What makes a nanobody hold on to a DUF2533 domain-containing protein?

The target is a DUF2533 domain-containing protein, and the binder is a nanobody.

Target sequence, counted from 1: MSVHLQIAEQVTNHRRAQKEFLALDEKREAAIDRVVEDAKKGLHISLNEVNAITKEMNQIAQDFYFPPRKEVTTDMVREYINKSK
Starting nanobody, also counted straight through from 1: QVQLVETGGGLVQAGGSLRLSCAASGNTSRLYRMGWFRQAPGKQRELVAAITIDGSTKYADSVKGRFTISRDNTKGSVYLQMNSLKPEDTAVYYCAAGYSRFNDDIYDYWGRGTQVTVSS

This is the structural model for those sequences.
């Protein structure tokens, strides 16, 4: 495999990883939306789905040097709700 | 999946004004945070201004009172009105955007930049 083809493959792999990472971020944000809605209703909330996605994203971020995401806590959700109108 | 294109840069005399525009295309409805960064030659890139989808803003101290960021969520556009420009404002200005809540300083999408040059 020529050096030219090796560089093209690395660029393709990095772009594929970025697409996957950002698609996971969309899913994570949708899961956060559901948690916020449940918290506003006073229902029991679980951050298990949100933070499972966070861990998956952070593995990709480590492998490809993307910015990692913080795990979401109940305190963060409560502060967000109090701050948002 | 999001592309950002800056316009409105150019050459302007000190004390003048410019308005930068950033058009976002693609999946723009969930862009939580948009902002403007700048980088002068030999300097680190710095945040100039940021705005969230709900209208909260942040400015670098060096531009407070002179620059105003605004956003059109319907168009997916962000704007930077730059007044009272100084030679030290000379830089390439980059539009940036990110989806992620709770990670205020993370921007996943970047434009190619537009040159702003302020002559004395």

Every structure and every change in binding described here was computed; none was measured.

The first mutant was Ser100Lys, in CDR3, and its predicted interface with the target was likely worse than that of the template, which here was the starting nanobody. Ser100 had hydrogen bonded to the target's Arg28 and Arg69 and rested against Arg69. With lysine, the model gave no placement reliable enough to read contacts from. A likely reason is charge: lysine brings a positive group to a spot where the target already shows two arginines. The template stayed as it was.

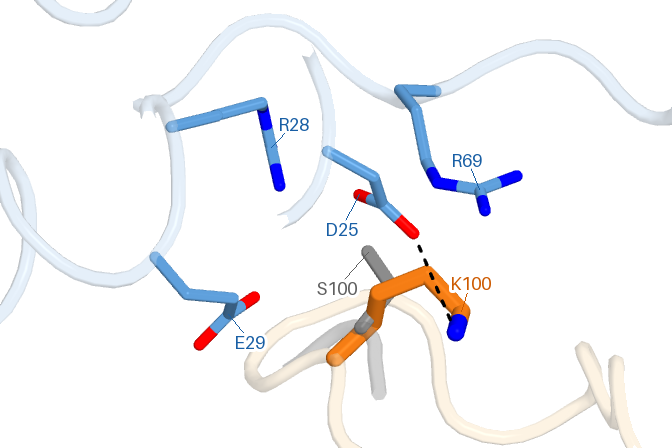
Ser100Lys in close-up, with the old side chain in gray, the new one in orange and the target's Asp25, Arg28, Glu29 and Arg69 in blue. These views use one predicted model apiece and draw its polar contacts as dashes; the text follows the consensus of the predictions, so the two can differ.

Next came Phe102Asp, also in CDR3. Judged against the template, this mutant's hold on the target was predicted to be looser. Phe102 had sat among the target's Ile32, Val72, Met76 and Tyr80, a largely greasy patch. The aspartate version had no dependable pose, so its own contacts are unknown. The probable problem is that a small, charged side chain is a poor replacement for an aromatic ring in nonpolar surroundings. The mutation was dropped.

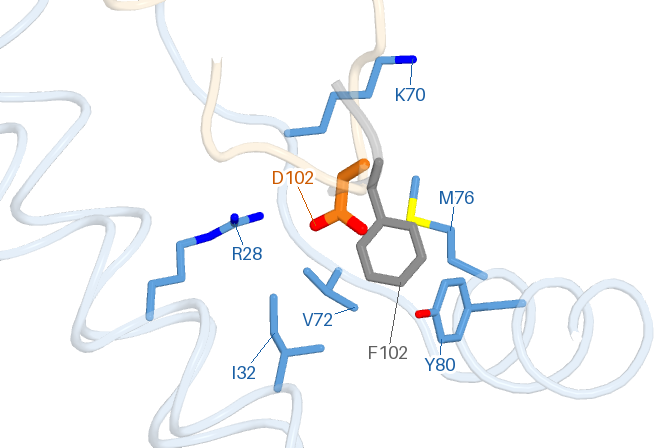
Phe102Asp laid onto the earlier design's pose, near the target's Arg28, Ile32, Lys70, Val72, Met76 and Tyr80.

Thr52Ile changed a CDR2 residue, and it was predicted to be beneficial for binding the target. The contacts don't say why: neither the threonine nor the isoleucine touched the target in any lasting way. The gain may be indirect, but nothing in the model shows how. Ile52 was carried forward in the template.

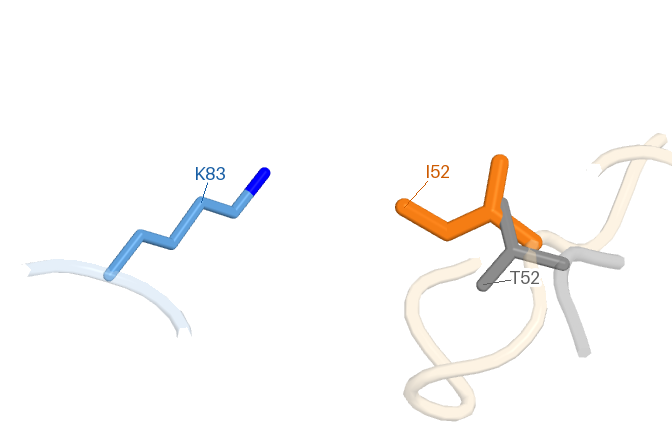
Thr52Ile in close-up, with the target's Lys83 drawn.

Arg101Lys, in CDR3, was expected to make the nanobody a poorer binder of the target than the template. Arg101 had formed salt bridges with the target's Glu29 and Asp33, packed against Ile32 and Tyr80, and hydrogen bonded to Glu29 through both its backbone and its side chain, the latter reaching Glu29's backbone. Lysine kept both salt bridges, the binder-backbone hydrogen bond and the Tyr80 contact. It lost the side-chain hydrogen bond to Glu29's backbone and the packing on Ile32. Nearby, the binder's Ser100 gained a hydrogen bond to Glu29 but no longer packed on Arg69. My inference is that positive charge alone doesn't replace everything arginine does here. Arg101 stayed.

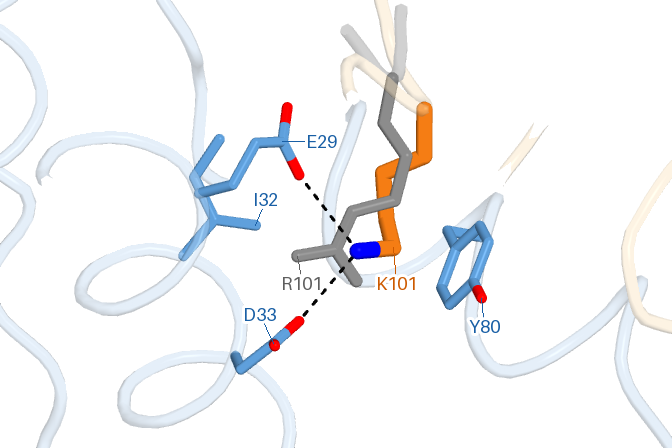
Arg101Lys in close-up, with the target's Glu29, Ile32, Asp33 and Tyr80.

Ser100His returned to the serine position, and the predicted interface was likely worse than the template's. In this template Ser100 hydrogen bonded to the target's Asp25 and Arg69 and packed on Arg69. No trustworthy position emerged for the histidine. Histidine can hydrogen bond too, so its greater bulk is the likelier difficulty. Ser100 was kept.

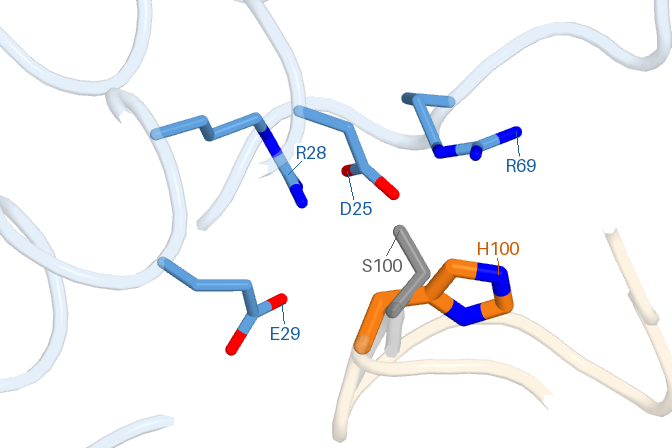
Ser100His in close-up, with the target's Asp25, Arg28, Glu29 and Arg69.

Asn103Phe left the mutant with a looser predicted hold on the target than the template had. Asn103, in CDR3, had packed on the target's Arg69 while its side chain hydrogen bonded to the backbone of Lys70. The phenylalanine could not be placed with confidence. Its side chain cannot make that hydrogen bond, which plausibly counted against it beside two positively charged residues. The template was unchanged.

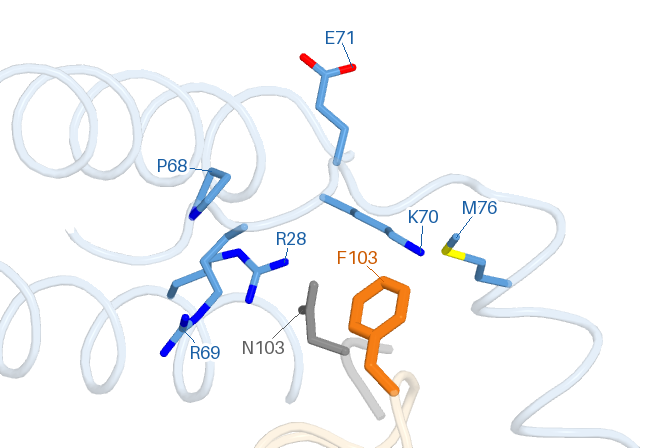
Asn103Phe in close-up, with the target's Arg28, Pro68, Arg69, Lys70, Glu71 and Met76.

Ser100Gly took the serine position the other way, to no side chain at all, and was predicted to be detrimental to binding the target. Ser100's hydrogen bonds to the target's Asp25 and Arg69 were at stake again, and again the model offered no pose to rely on. Glycine has no hydroxyl with which to make such bonds, which probably explains at least part of the loss. Ser100 remained.

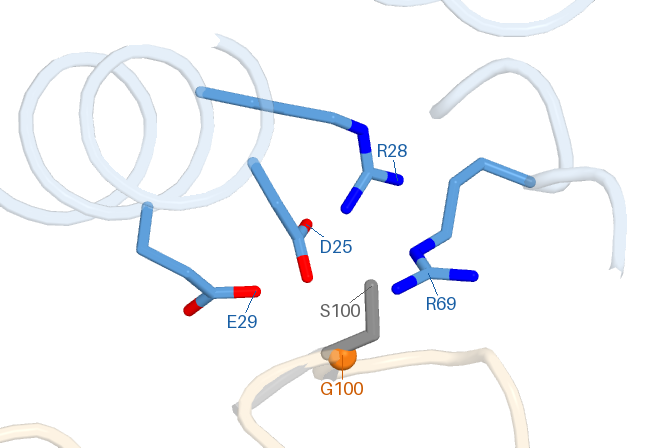
Ser100Gly in close-up, with the target's Asp25, Arg28, Glu29 and Arg69.

Ile106Tyr, further along CDR3, was modelled as a poorer binder of the target than the template. Ile106 had packed on the target's Pro67 and Arg69. Where the tyrosine would go was left unclear. It is a good deal larger than isoleucine, so it may simply not fit the same space. The isoleucine was retained.

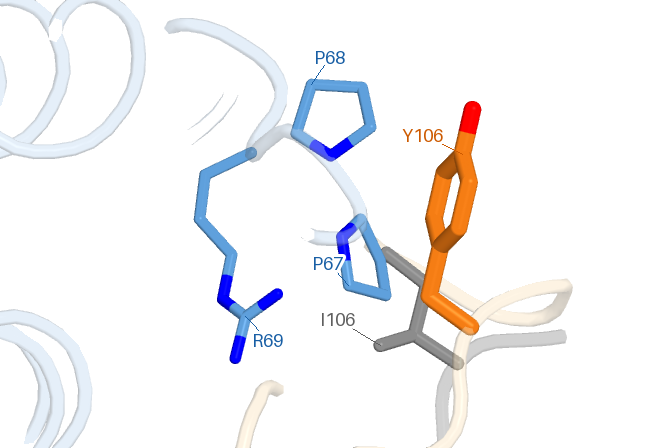
Ile106Tyr in close-up, with the target's Pro67, Pro68 and Arg69.

Arg101Gln tested the arginine position without its charge, and the resulting interface was predicted to be worse than the template's. Arg101's salt bridges with the target's Glu29 and Asp33 cannot be made by a neutral glutamine. That is the probable reason, although the pose was too uncertain to show which other contacts survived. The template kept Arg101.

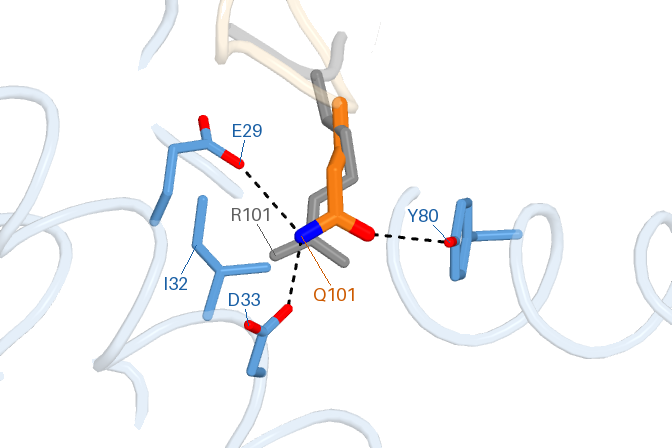
Arg101Gln in close-up, with the target's Glu29, Ile32, Asp33 and Tyr80.

Ser56Thr, in CDR2, left the predicted hold on the target neither firmer nor looser than the template's. Neither side chain had a persistent contact with the target, and the mutation adds only a methyl group, so a flat result is unsurprising. It was not carried forward.

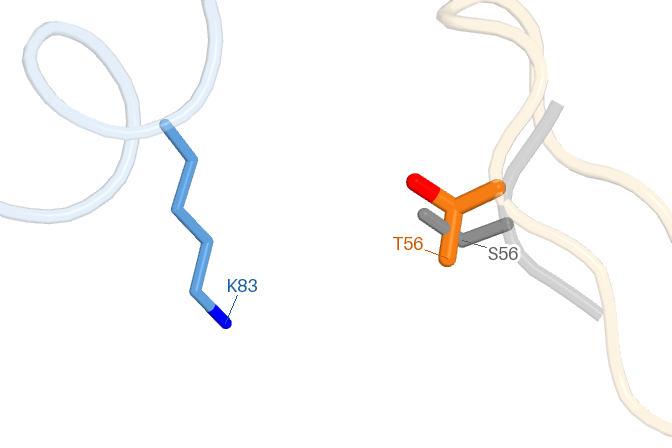
Ser56Thr in close-up, with the target's Lys83 drawn.

Phe102Tyr was predicted to be detrimental to binding the target. This is a much gentler change than the aspartate, since the aromatic ring remains and only a hydroxyl is added. Phe102 was still packed among the target's Ile32, Val72, Met76 and Tyr80, and the tyrosine found no convincing pose there. The likely cost is putting a polar group into a mostly nonpolar patch. Phe102 stayed in the template.

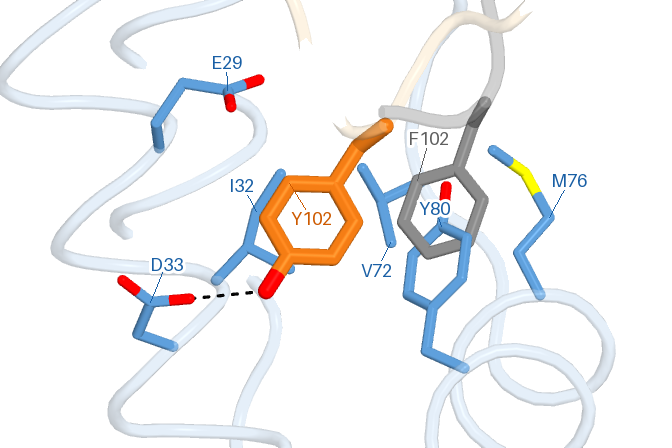
Phe102Tyr in close-up, with the target's Glu29, Ile32, Asp33, Val72, Met76 and Tyr80.

Ile106Thr was expected to make a binder about equivalent to the template. The threonine still packed on the target's Pro67 but lost the isoleucine's contact with Arg69, while the binder's Arg101 picked up packing on Glu29. Those small changes may have offset each other. Threonine is also close to isoleucine in size, unlike the tyrosine tried earlier. With no predicted gain, the template kept Ile106.

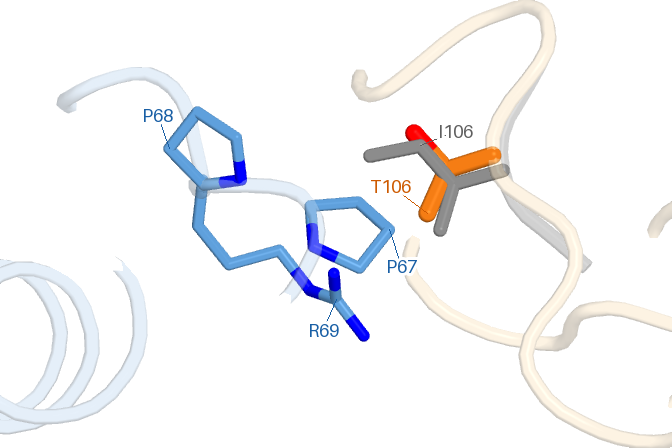
Ile106Thr in close-up, with the target's Pro67, Pro68 and Arg69.

For Phe102Thr, the predicted interface was likely far worse than the template's. The ring's contacts with the target's Ile32, Val72, Met76 and Tyr80 were what the mutation put at risk, and no reliable pose replaced them. Threonine is both smaller and more polar than phenylalanine, so it probably can't fill the same patch. The mutation was discarded.

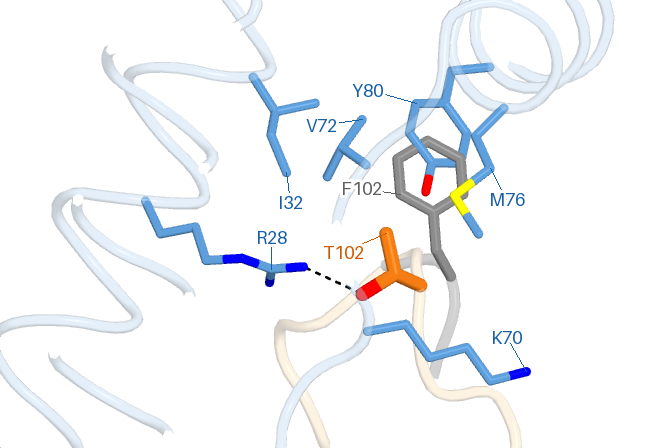
Phe102Thr in close-up, with the target's Arg28, Ile32, Lys70, Val72, Met76 and Tyr80.

Tyr99Leu, in CDR3, gave a mutant with a much firmer predicted hold on the target than the template's. Tyr99 had both hydrogen bonded to and packed on the target's Glu26. Leucine kept the packing and gave up the hydrogen bond. Elsewhere, the binder's Gln1, a framework residue, began packing on the target's Leu22. That new contact may have helped, but it looks modest beside so large a gain, so the contacts explain the result only partly. Leu99 joined Ile52 in the template.

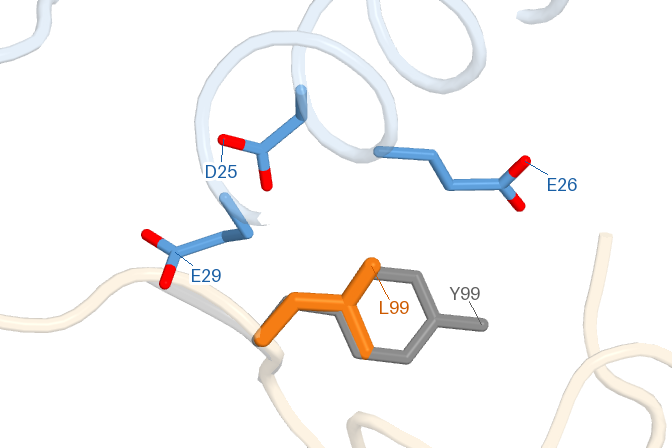
Tyr99Leu in close-up, with the target's Asp25, Glu26 and Glu29.

Asn103Glu was predicted to be beneficial for binding the target. The glutamate kept the asparagine's packing on the target's Arg69 and its side-chain hydrogen bond to the backbone of Lys70. It added a salt bridge with Arg28 and packing on Lys70. The backbone of the binder's Phe102 also gained a hydrogen bond to Lys70, while Ile106 lost its packing on Arg69. The simplest reading is that a negative charge suits this positively charged stretch of the target. Glu103 was carried forward.

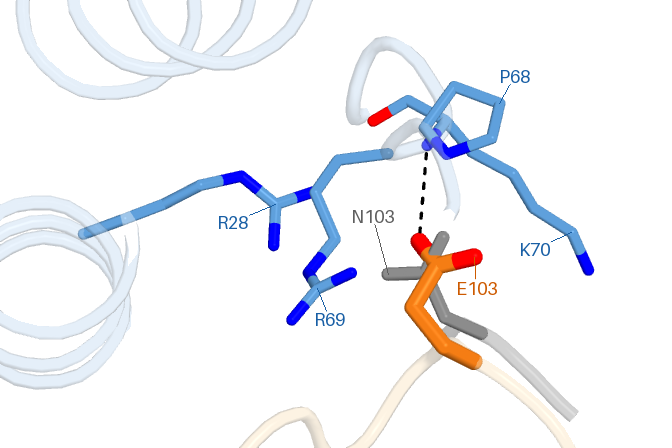
Asn103Glu in close-up, with the target's Arg28, Pro68, Arg69 and Lys70.

Ser100Lys was then tried again, now on the template carrying Ile52, Leu99 and Glu103, and it was predicted to be a far poorer binder of the target. This time the lysine could be placed. It formed a salt bridge with the target's Asp25 but sat near the like-charged Arg69, and serine's hydrogen bonds to both residues were gone. Other binder residues gained contacts: Tyr32 with Tyr80, Phe102 with Val77, and Asp104 with Lys70 through a salt bridge. Against that, Gln1 lost its hold on Lys19 and Leu22, and Arg30 lost its packing on Ala30. The crowding of positive charge near Arg69 is a plausible part of the cost. Ser100 stayed.

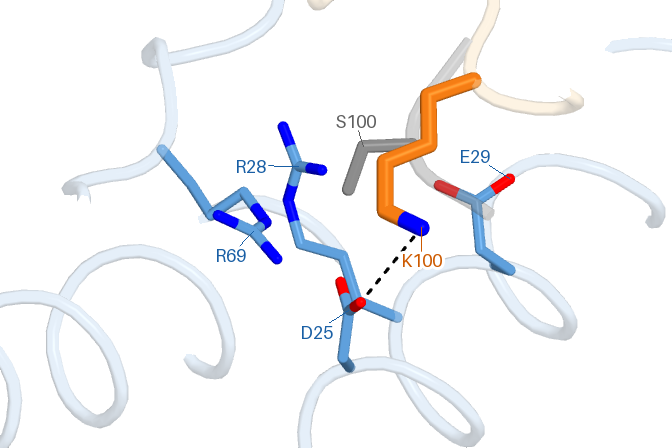
Ser100Lys on the later template, with the target's Asp25, Arg28, Glu29 and Arg69.

Thr28Ile, in CDR1, had a predicted interface likely equal to the template's. Neither residue made a steady contact with the target, which fits the lack of change. The template kept Thr28.

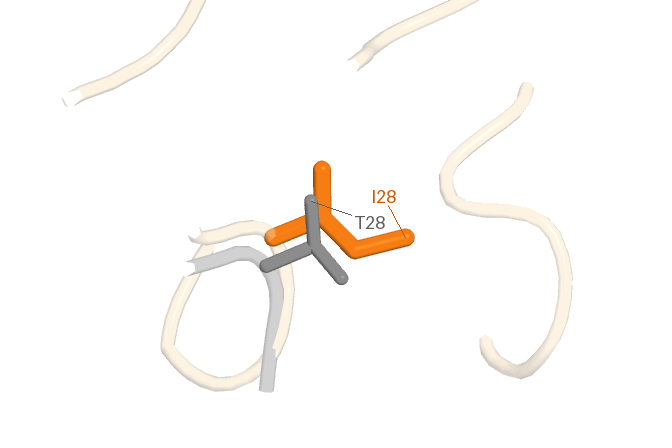
Thr28Ile in close-up, with no target residue near enough to be drawn.

Tyr107Phe, in CDR3, left the predicted hold on the target neither firmer nor looser. It removes only a hydroxyl, and neither version touched the target consistently. Tyr107 was retained.

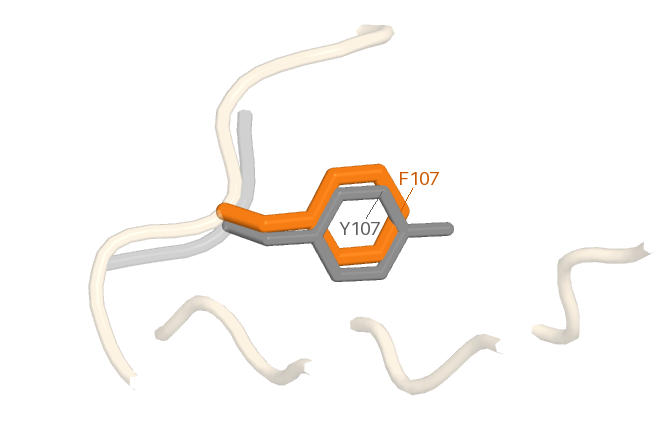
Tyr107Phe in close-up, with no target residue near enough to be drawn.

The best design overall was therefore the template carrying Thr52Ile, Tyr99Leu and Asn103Glu, predicted to bind far better than the starting nanobody: QVQLVETGGGLVQAGGSLRLSCAASGNTSRLYRMGWFRQAPGKQRELVAAIIIDGSTKYADSVKGRFTISRDNTKGSVYLQMNSLKPEDTAVYYCAAGLSRFEDDIYDYWGRGTQVTVSS

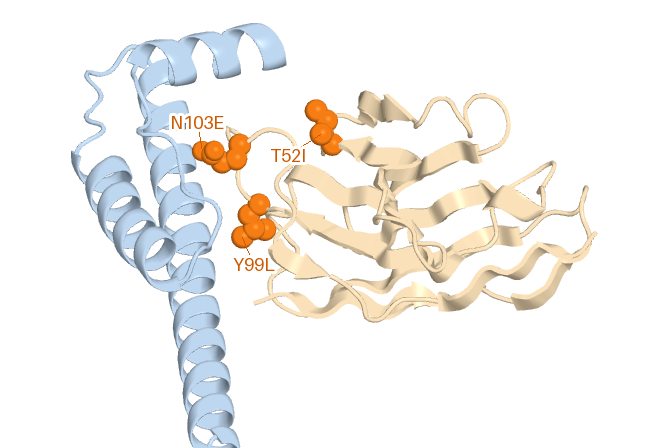
The whole complex, with the target in pale blue, the nanobody in pale orange and the side chains that differ from the start as orange spheres.

Taken together, the predictions favor a binder whose CDR3 does most of the work. At 102, keep phenylalanine for the patch formed by the target's Ile32, Val72, Met76 and Tyr80; aspartate, threonine and even tyrosine all scored as losses. At 101, keep arginine, because it pairs with Glu29 and Asp33 and makes further contacts that lysine only partly reproduced. At 100, a small side chain that can hydrogen bond seems to suit Asp25 and Arg69, so avoid glycine, histidine and especially lysine.

At 103, a negatively charged side chain fits the Arg28, Arg69 and Lys70 stretch, while phenylalanine was unfavorable. At 99, leucine was strongly preferred to tyrosine against Glu26, although the reason is only partly visible. At 106, isoleucine or threonine should serve against Pro67, but tyrosine should not. Isoleucine at 52 also helped in the predictions, without a contact to explain it. The changes tried at 28, 56 and 107, which don't touch the target steadily, made little difference. Arg30, which pairs with Asp33, and Asp108, which pairs with Arg69 but sits near the like-charged Asp25, were never varied, so their importance remains an inference from the modelled contacts.